A nanobody against a bacterial reactive intermediate/imine deaminase

A proline at the very end of the target chain marks one edge of this site, with its ring and backbone both within reach of the binder. The rest of the site is a patch of helices and loops that mixes charged and hydrophobic side chains. The target is a bacterial reactive intermediate/imine deaminase, and the binder is a nanobody (VHH). All structures and binding effects here are computed predictions, not experimental findings.

Target sequence: MTGDRCTHTLITGEHFPKPAGPYSPGVSFERLVFVSGQGAVDPAAGKISSADTEMQTEQVLKNVQAILEASGSGLDYVLRCGVYLTDISEFRKMNAGYERMFGRHRPARTTVQVAALPGPEMKVEIDVIAYVP

Starting nanobody: QVQLQESGGGLVQPGGSLRLSCAASGFNFQYRSMNWVRQAPGEGREWVSSINFLGTTTYYADSVKGRFTIARDNVKNTLYLLMDSLKSDDTAVYYCARGPPLNRDNLDGYPSWGQGTQVTVSS

Modelled complex:
């Protein structure tokens, strides 16, 4: 009996943006969930709707939440975030949206400025590692 | 302070209906999935229903499918359970809880719970 059973699961669903390239929105393995970096694409509109970094951060984390829910997780179970800004002077605006979405939960976090993000309208991108409780 | 406060329970005859409400405060309700869980006397907790944060996907235990409807109002920060065709087996304390909708086998992982509301279906 040959087993072709993969131990990881590619995350799919309807309430988060489609990948813009050869990657999955997220991958789960055992109880770990890896969410690809998300931009502020509104999944209903198919585009970024706001130039405001606080509002983009909120939409990014809505997209992260939707991907996490598809795997039995959620923002309350995020262990680590990478936060990538095009302009570090907007750190406080990013934090405002970030705290609105996470509430009292405090994942480990890296925040850096990058030279560019893949879309010209992107001000912030966030990836996460989470677990399934 | 996170608070979940259930209401709407009571005594009802078999075949009757009730609507449970859960008022949420102290957290970002509109960005979190919510659940109803019940506990009958002398029993463990039983997951009943879940709704994702957008309100677009709902999940039901087989024992209540077709009879119960979960809903949410993200403007009022309120979760609902509409219960129709009630049976004596539905007698329980009903709790609302914050937690992931697909992790119903590990209710201890839900970070927030209400105090519960008693539903009694007379036999």
């Amino acid at each position: 009996m040959t087993g072709d059973r993969c131990t990881h699961t590619l995350i799919t669903g309807e309430h988060f943006p489609k990948p813009a390239g050869p990657y999955s929105p997220g991958v789960s393995f055992e109880r770990l969930v890896f969410v690809s970096g998300q931009g502020a694409v509104d999944p209903a509109a198919g585009k970024i709707s706001s130039a405001d970094t606080e509002m983009q951060t909120e939409q990014v984390l809505k997209n992260v939440q939707a991907i996490l829910e598809a795997s039995g997780s959620g923002l309350d179970y995020v262990l680590r975030c990478g936060v990538y800004l095009t302009d570090i002077s907007e750190f406080r605006k990013m934090n405002a949206g970030y705290e609105r979405m996470f509430g009292r939960h405090r994942p480990a976090r890296t925040t850096v400025q990058v030279a560019a993000l893949p879309g010209p309208e992107m001000k912030v991108e966030i990836d996460v590692i989470a677990y399934v409780p | 302070q996170v608070q979940l406060q259930e209401s709407g329970g009571g005594l009802v005859q078999p075949g009757g209906s009730l609507r449970l409400s859960c008022a949420a405060s102290g957290f970002n309700f509109q960005y979190r999935s919510m659940n109803w869980v019940r506990q009958a006397p002398g029993e463990g907790r039983e997951w009943v229903s879940s709704i994702n944060f957008l309100g677009t996907t709902t999940y039901y235990a087989d024992s209540v499918k077709g009879r119960f409807t979960i809903a949410r109002d993200n403007v009022k920060n309120t979760l609902y359970l509409l219960m129709d065709s009630l049976k004596s087996d539905d007698t329980a304390v009903y709790y609302c809880a914050r937690g992931p909708p697909l992790n119903r086998d590990n209710l201890d992982g839900y970070p927030s719970w209400g105090q519960g509301t008693q539903v009694t279906v007379s036999s």

Numbering is sequential along each chain and follows no antibody scheme. In the starting model, the binder's CDR1 lies across target residues Lys62, Gln65, Asp76 and Met101. CDR2 meets the target helix around Ala66 and Glu69 and reaches His15, while CDR3 covers the target's Gly72, Ser73, Tyr77 and terminal Pro133. Each round makes one substitution in the running best, which at first is the starting design.

Round 1 makes Asn52→His in CDR2, where the asparagine only grazes target His15 and Glu69. Note on Asn52→His: predicted binding goes down. The variant has no reliable pose, so there are no new contacts to read. A rigid imidazole ring may be harder to accommodate here than a small amide. Asn52 stays.

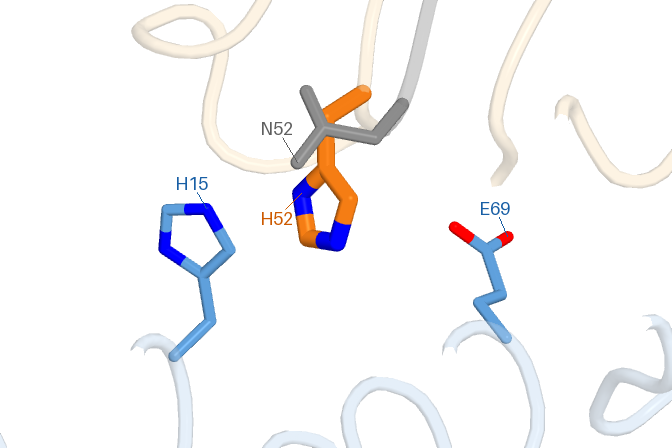
Binder Asn52→His beside target His15 and Glu69, with the old side chain in gray, the new one in orange and target residues in blue. Dashes in these pictures mark polar contacts in a single prediction; the description keeps to bonds found in a majority of the models.

Round 2 makes Tyr31→Phe in CDR1. The tyrosine hydrogen-bonds to target Glu58, rests against Lys62 and Met101, and bonds to Gln65 through its backbone. On the matter of Tyr31→Phe, modelled binding is essentially unaffected. Phenylalanine loses the bond to Glu58 but keeps the rest, which suggests that the hydroxyl adds little, perhaps because water serves the glutamate equally well. The running best keeps Tyr31.

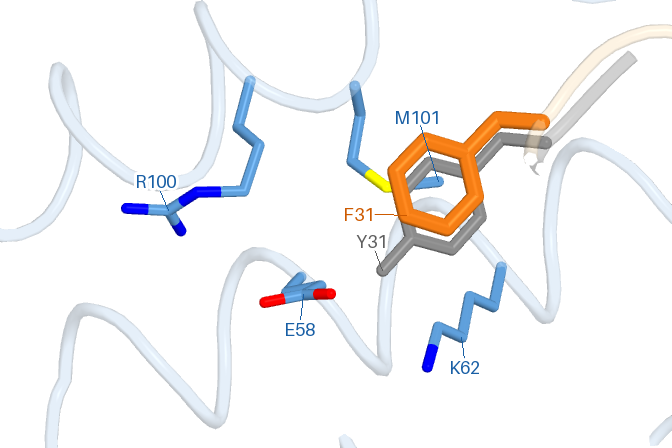
Binder Tyr31→Phe with target Glu58, Lys62, Arg100 and Met101.

Round 3 makes Arg32→Lys in CDR1. The arginine lies along target Leu75 and Asp76, forms a salt bridge with Asp76, and hydrogen-bonds to the backbone of Met101 and Phe102. Arg32→Lys, applied to this nanobody, is predicted to yield a looser binder of the target. No dependable pose emerges. Charge alone seems insufficient: lysine's single amine probably cannot span the carboxylate and the backbone as the broad, flat guanidinium does. Arg32 is retained.

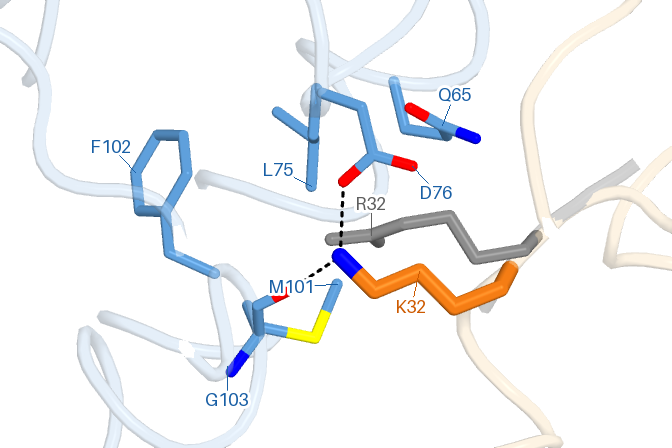
Binder Arg32→Lys with target Leu75, Asp76, Met101 and Phe102 among the residues drawn.

Round 4 makes Phe53→Gln in CDR2, where the ring sits against target Gln65, Ala66 and Glu69. Note on Phe53→Gln: computed binding goes down. The variant cannot be placed with confidence. A flexible polar amide is likely a poor replacement for a ring that covers the alanine and the aliphatic stems of its helical neighbours. Phe53 stays.

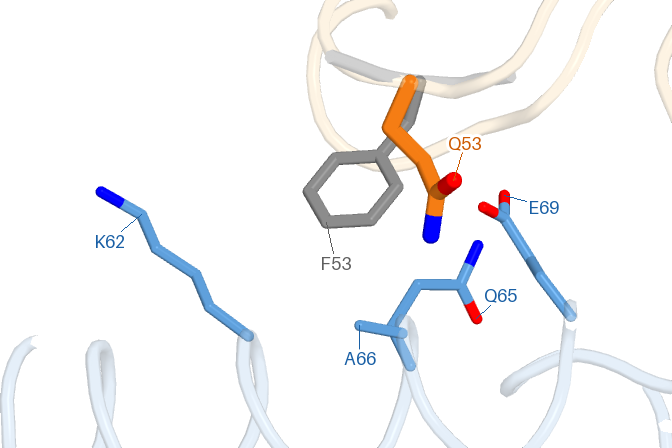
Binder Phe53→Gln, laid onto the earlier design's pose, with target Lys62, Gln65, Ala66 and Glu69.

Round 5 makes Ser33→Val in CDR1, where the serine hydrogen-bonds to target Glu69. On the matter of Ser33→Val, predicted binding suffers. The resulting pose is uncertain. Valine removes the hydroxyl and adds branched bulk next to the glutamate, and this round cannot separate the two effects. The substitution is dropped.

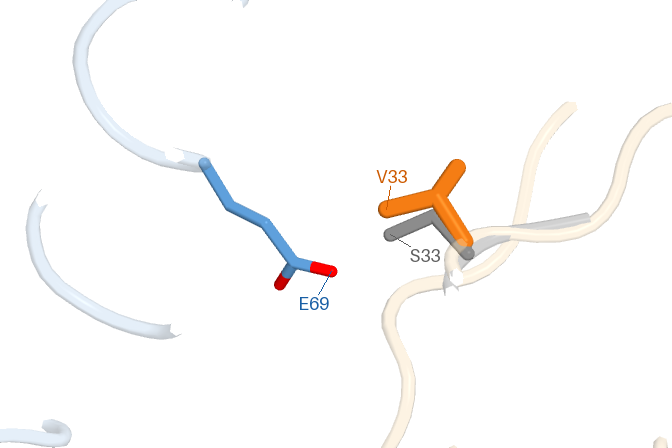
Binder Ser33→Val, overlaid on the earlier design's pose, with target Glu69.

Round 6 makes Asn103→Ser in CDR3. The asparagine leans on target Pro133 and hydrogen-bonds to its backbone. Asn103→Ser is expected to yield a looser binder of the target. There is no trustworthy pose to inspect, but the shorter serine plausibly fails to reach the end of the target chain. Asn103 remains.

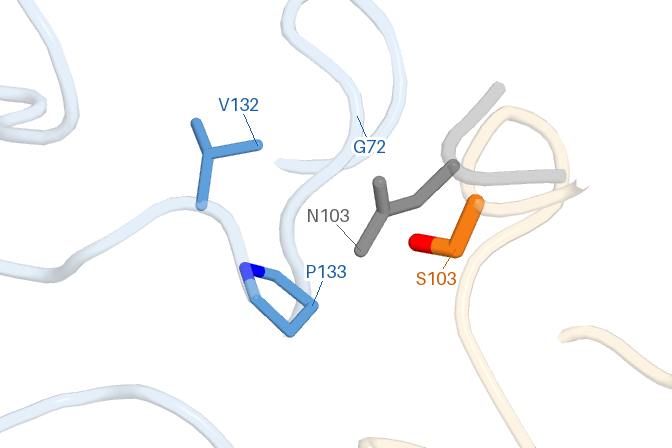
Binder Asn103→Ser with target Gly72, Val132 and Pro133.

Round 7 makes Pro111→Val near the end of CDR3, where the proline makes only glancing contact with target Asp76 and Tyr77. Note on Pro111→Val: predicted binding goes up sharply. The valine settles against Tyr77. Elsewhere, binder Phe53 gains a backbone hydrogen bond to target Glu69 and binder Leu102 meets target Gly72, while binder Asn28 loses its bond to the backbone of target Met101. Valine probably offers the tyrosine ring a better hydrophobic surface, and removing proline's backbone constraint may let the nanobody seat itself differently. This variant becomes the running best.

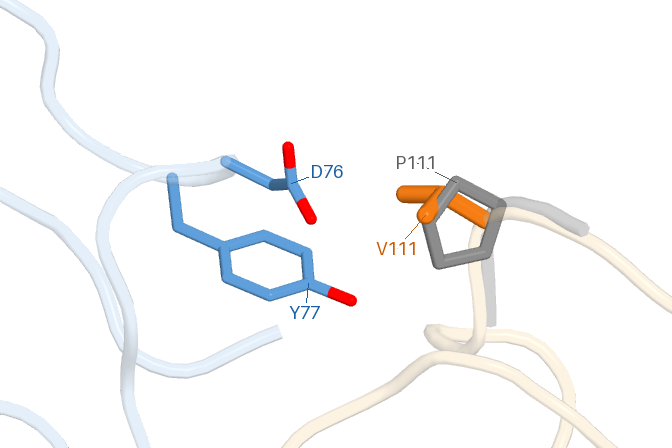
Binder Pro111→Val with target Asp76 and Tyr77.

Round 8 makes Gly109→Ile in CDR3, where the glycine backbone hydrogen-bonds to target Tyr77. On the matter of Gly109→Ile, modelled binding suffers. Isoleucine keeps that bond and adds contact with target Pro133, but binder Asn103 no longer rests on that proline. The new side chain appears to displace an existing contact, and it may also strain a loop shape that suits glycine. Gly109 is kept.

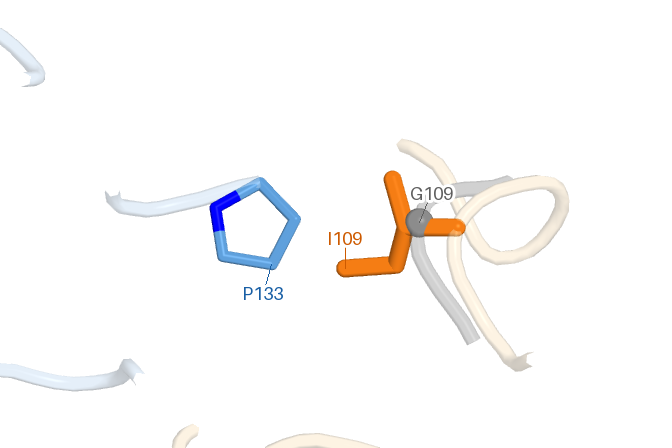
Binder Gly109→Ile with target Pro133.

Round 9 makes Pro100→Asp in CDR3. This proline nestles among target Gly72, Ser73, Tyr77 and Pro133. Pro100→Asp, applied to the running best, yields a far looser binder in the prediction. The model finds no convincing pose. Burying a carboxylate among uncharged residues is probably costly, and the loop also loses a ring that fills space and limits its motion. Pro100 stays.

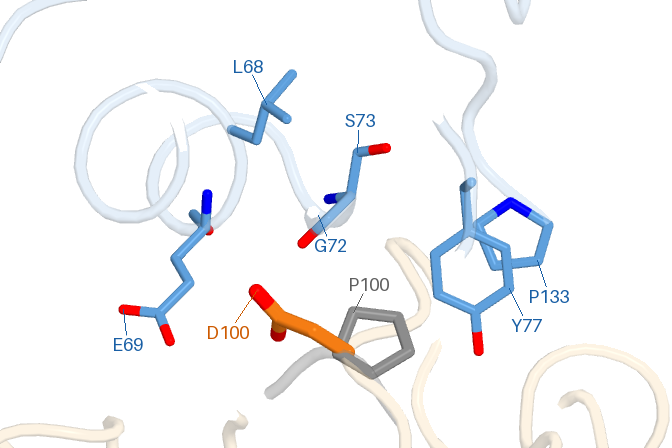
Binder Pro100→Asp, laid onto the earlier design's pose, with target residues including Gly72, Ser73, Tyr77 and Pro133.

Round 10 makes Ser33→Pro. In the running best, this CDR1 serine now only brushes target Gln65 and Glu69. Note on Ser33→Pro: computed binding goes down steeply. Proline presses against Glu69, and the backbone hydrogen bond from binder Phe53 to that glutamate disappears. The ring, which also leaves its own backbone without an NH to donate, likely crowds the carboxylate away from its polar partner. The running best is unchanged.

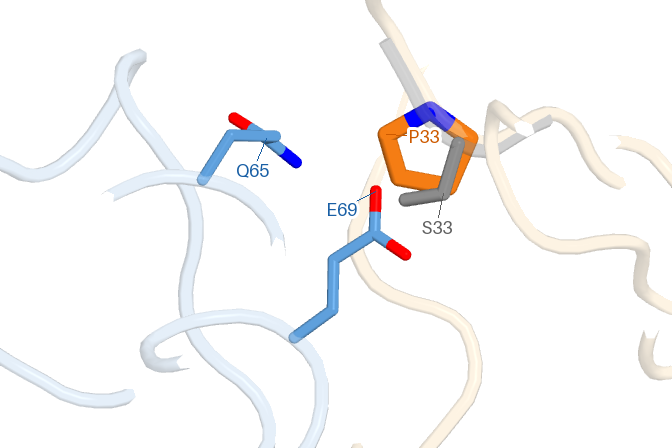
Binder Ser33→Pro with target Gln65 and Glu69.

Round 11 makes Ser33→Tyr, replacing the same serine at the fringe of target Gln65 and Glu69. On the matter of Ser33→Tyr, predicted binding suffers badly. The pose is too uncertain to give contacts. Tyrosine has a hydroxyl, but carries it on a large ring, and together with valine and proline this result points to a shortage of room. The substitution is not carried forward.

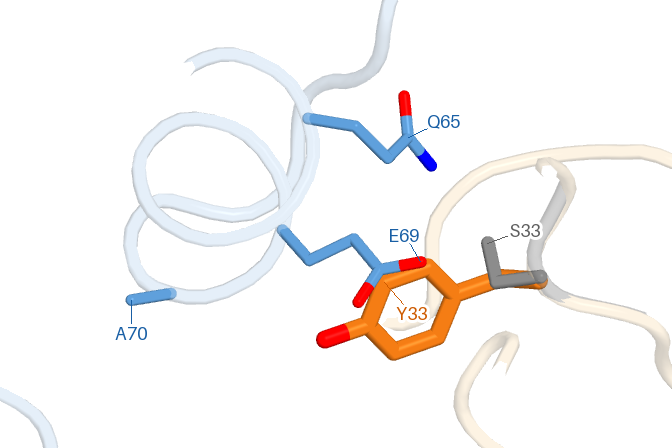
Binder Ser33→Tyr, overlaid on the earlier design's pose, with target Gln65, Glu69 and Ala70.

Round 12 makes Ser33→Gly, again starting from the serine's faint contact with target Gln65 and Glu69. Ser33→Gly is predicted to yield a tighter binder of the target. The glycine backbone hydrogen-bonds directly to Glu69. Binder Val111 gains contact with target Asp76, while binder Leu102 leaves target Gly72. Removing the side chain probably lets the glutamate approach the main chain, a reading that also fits the losses with all three larger residues. The design with Gly33 and Val111 becomes the running best.

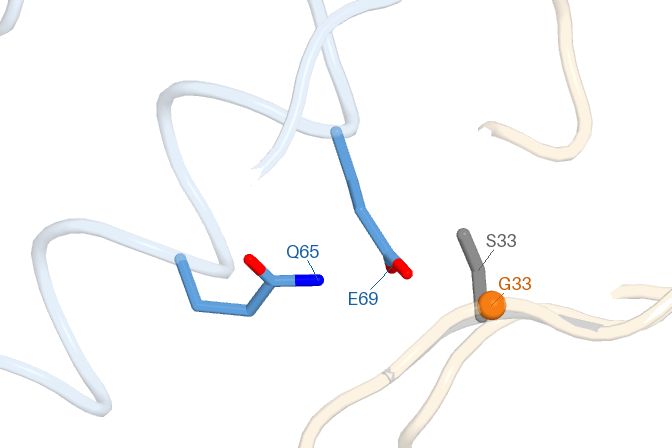
Binder Ser33→Gly with target Gln65 and Glu69.

Round 13 makes Phe53→Val in CDR2. The phenylalanine now covers target Lys62, Gln65, Ala66 and Glu69, and its backbone bonds to Glu69. Note on Phe53→Val: modelled binding goes down by a wide margin. The variant has no credible placement on the target. Since both polar glutamine and hydrophobic valine fall short, the breadth of the aromatic ring is likely what suits this helix face. Phe53 is retained.

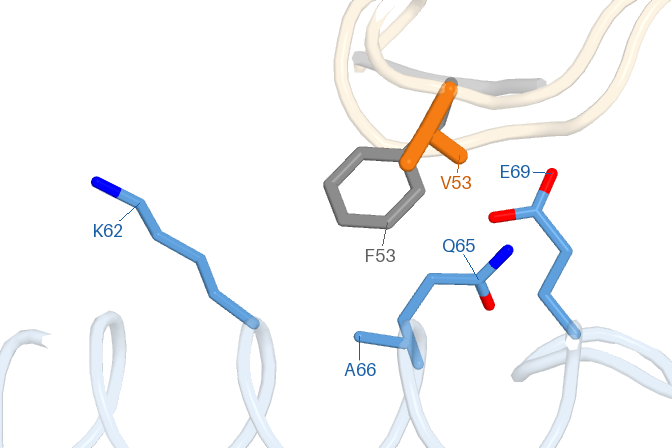
Binder Phe53→Val with target Lys62, Gln65, Ala66 and Glu69.

Round 14 makes Asn52→Tyr in CDR2, where the asparagine still scarcely reaches target His15 and Glu69. On the matter of Asn52→Tyr, computed binding suffers heavily. The tyrosine lies against Glu69, and this added contact does not itself explain the loss. As with histidine, a ring may be too bulky here, perhaps shielding the carboxylate from water without compensation. Asn52 remains.

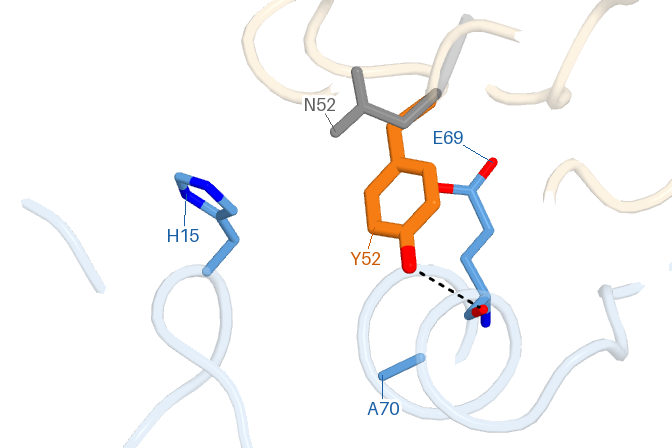
Binder Asn52→Tyr with target His15, Glu69 and Ala70.

Round 15 makes Asp105→Tyr in CDR3, where the aspartate has no lasting contact with the target. Asp105→Tyr yields a binder predicted to be about equivalent to the running best. The tyrosine finds no steady partner either, so the position probably faces solvent, where trading a charge for a ring matters little. Asp105 is kept.

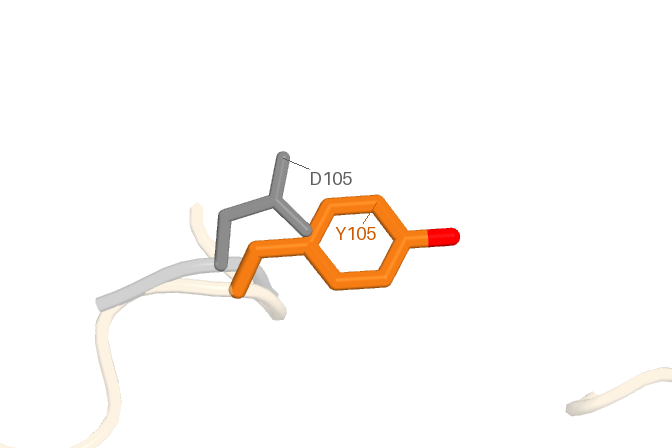
Binder Asp105→Tyr, with no target residue close enough to be drawn.

The best design overall carries Ser33→Gly and Pro111→Val. It is predicted to bind far better than the starting nanobody, although confidence in its modelled interface is only moderate.

Final nanobody: QVQLQESGGGLVQPGGSLRLSCAASGFNFQYRGMNWVRQAPGEGREWVSSINFLGTTTYYADSVKGRFTIARDNVKNTLYLLMDSLKSDDTAVYYCARGPPLNRDNLDGYVSWGQGTQVTVSS

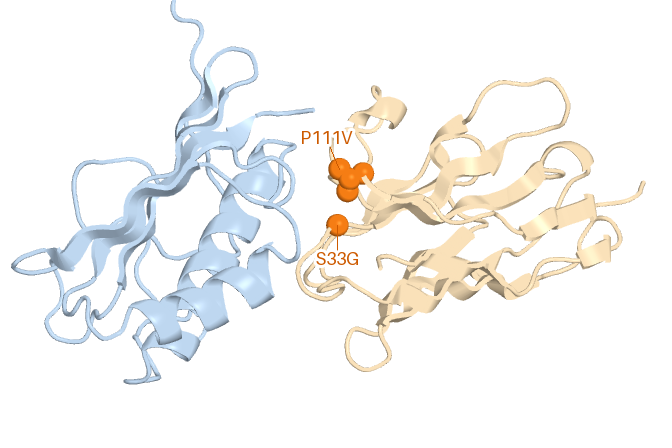
The whole final complex, with the target in pale blue, the binder in pale orange and the substitutions Ser33→Gly and Pro111→Val as orange spheres.

The predictions favor a binder that gives target Glu69 room and offers it backbone hydrogen bonds. That means glycine at binder position 33, a compact residue such as asparagine at 52, and a broad aromatic ring at 53 to cover the adjoining helix. At binder position 32 they favor arginine, which links target Asp76 to the backbone of Met101 and Phe102. Binder Arg98 also pairs with that aspartate, though it is never varied. In CDR3, the preferred set is proline at 100 and valine at 111 against target Tyr77, glycine at 109, and asparagine at 103 to reach target Pro133.

Binder position 31 accepts tyrosine or phenylalanine, and 105 accepts aspartate or tyrosine, with little predicted difference. The models argue against added bulk at 33, 52 or 109, a carboxylate at 100, loss of the ring at 53, and the seemingly conservative swaps to lysine at 32 and serine at 103. They also show that a new contact is no guarantee of a gain, since Pro33, Tyr52 and Ile109 each add one and each lowers predicted binding.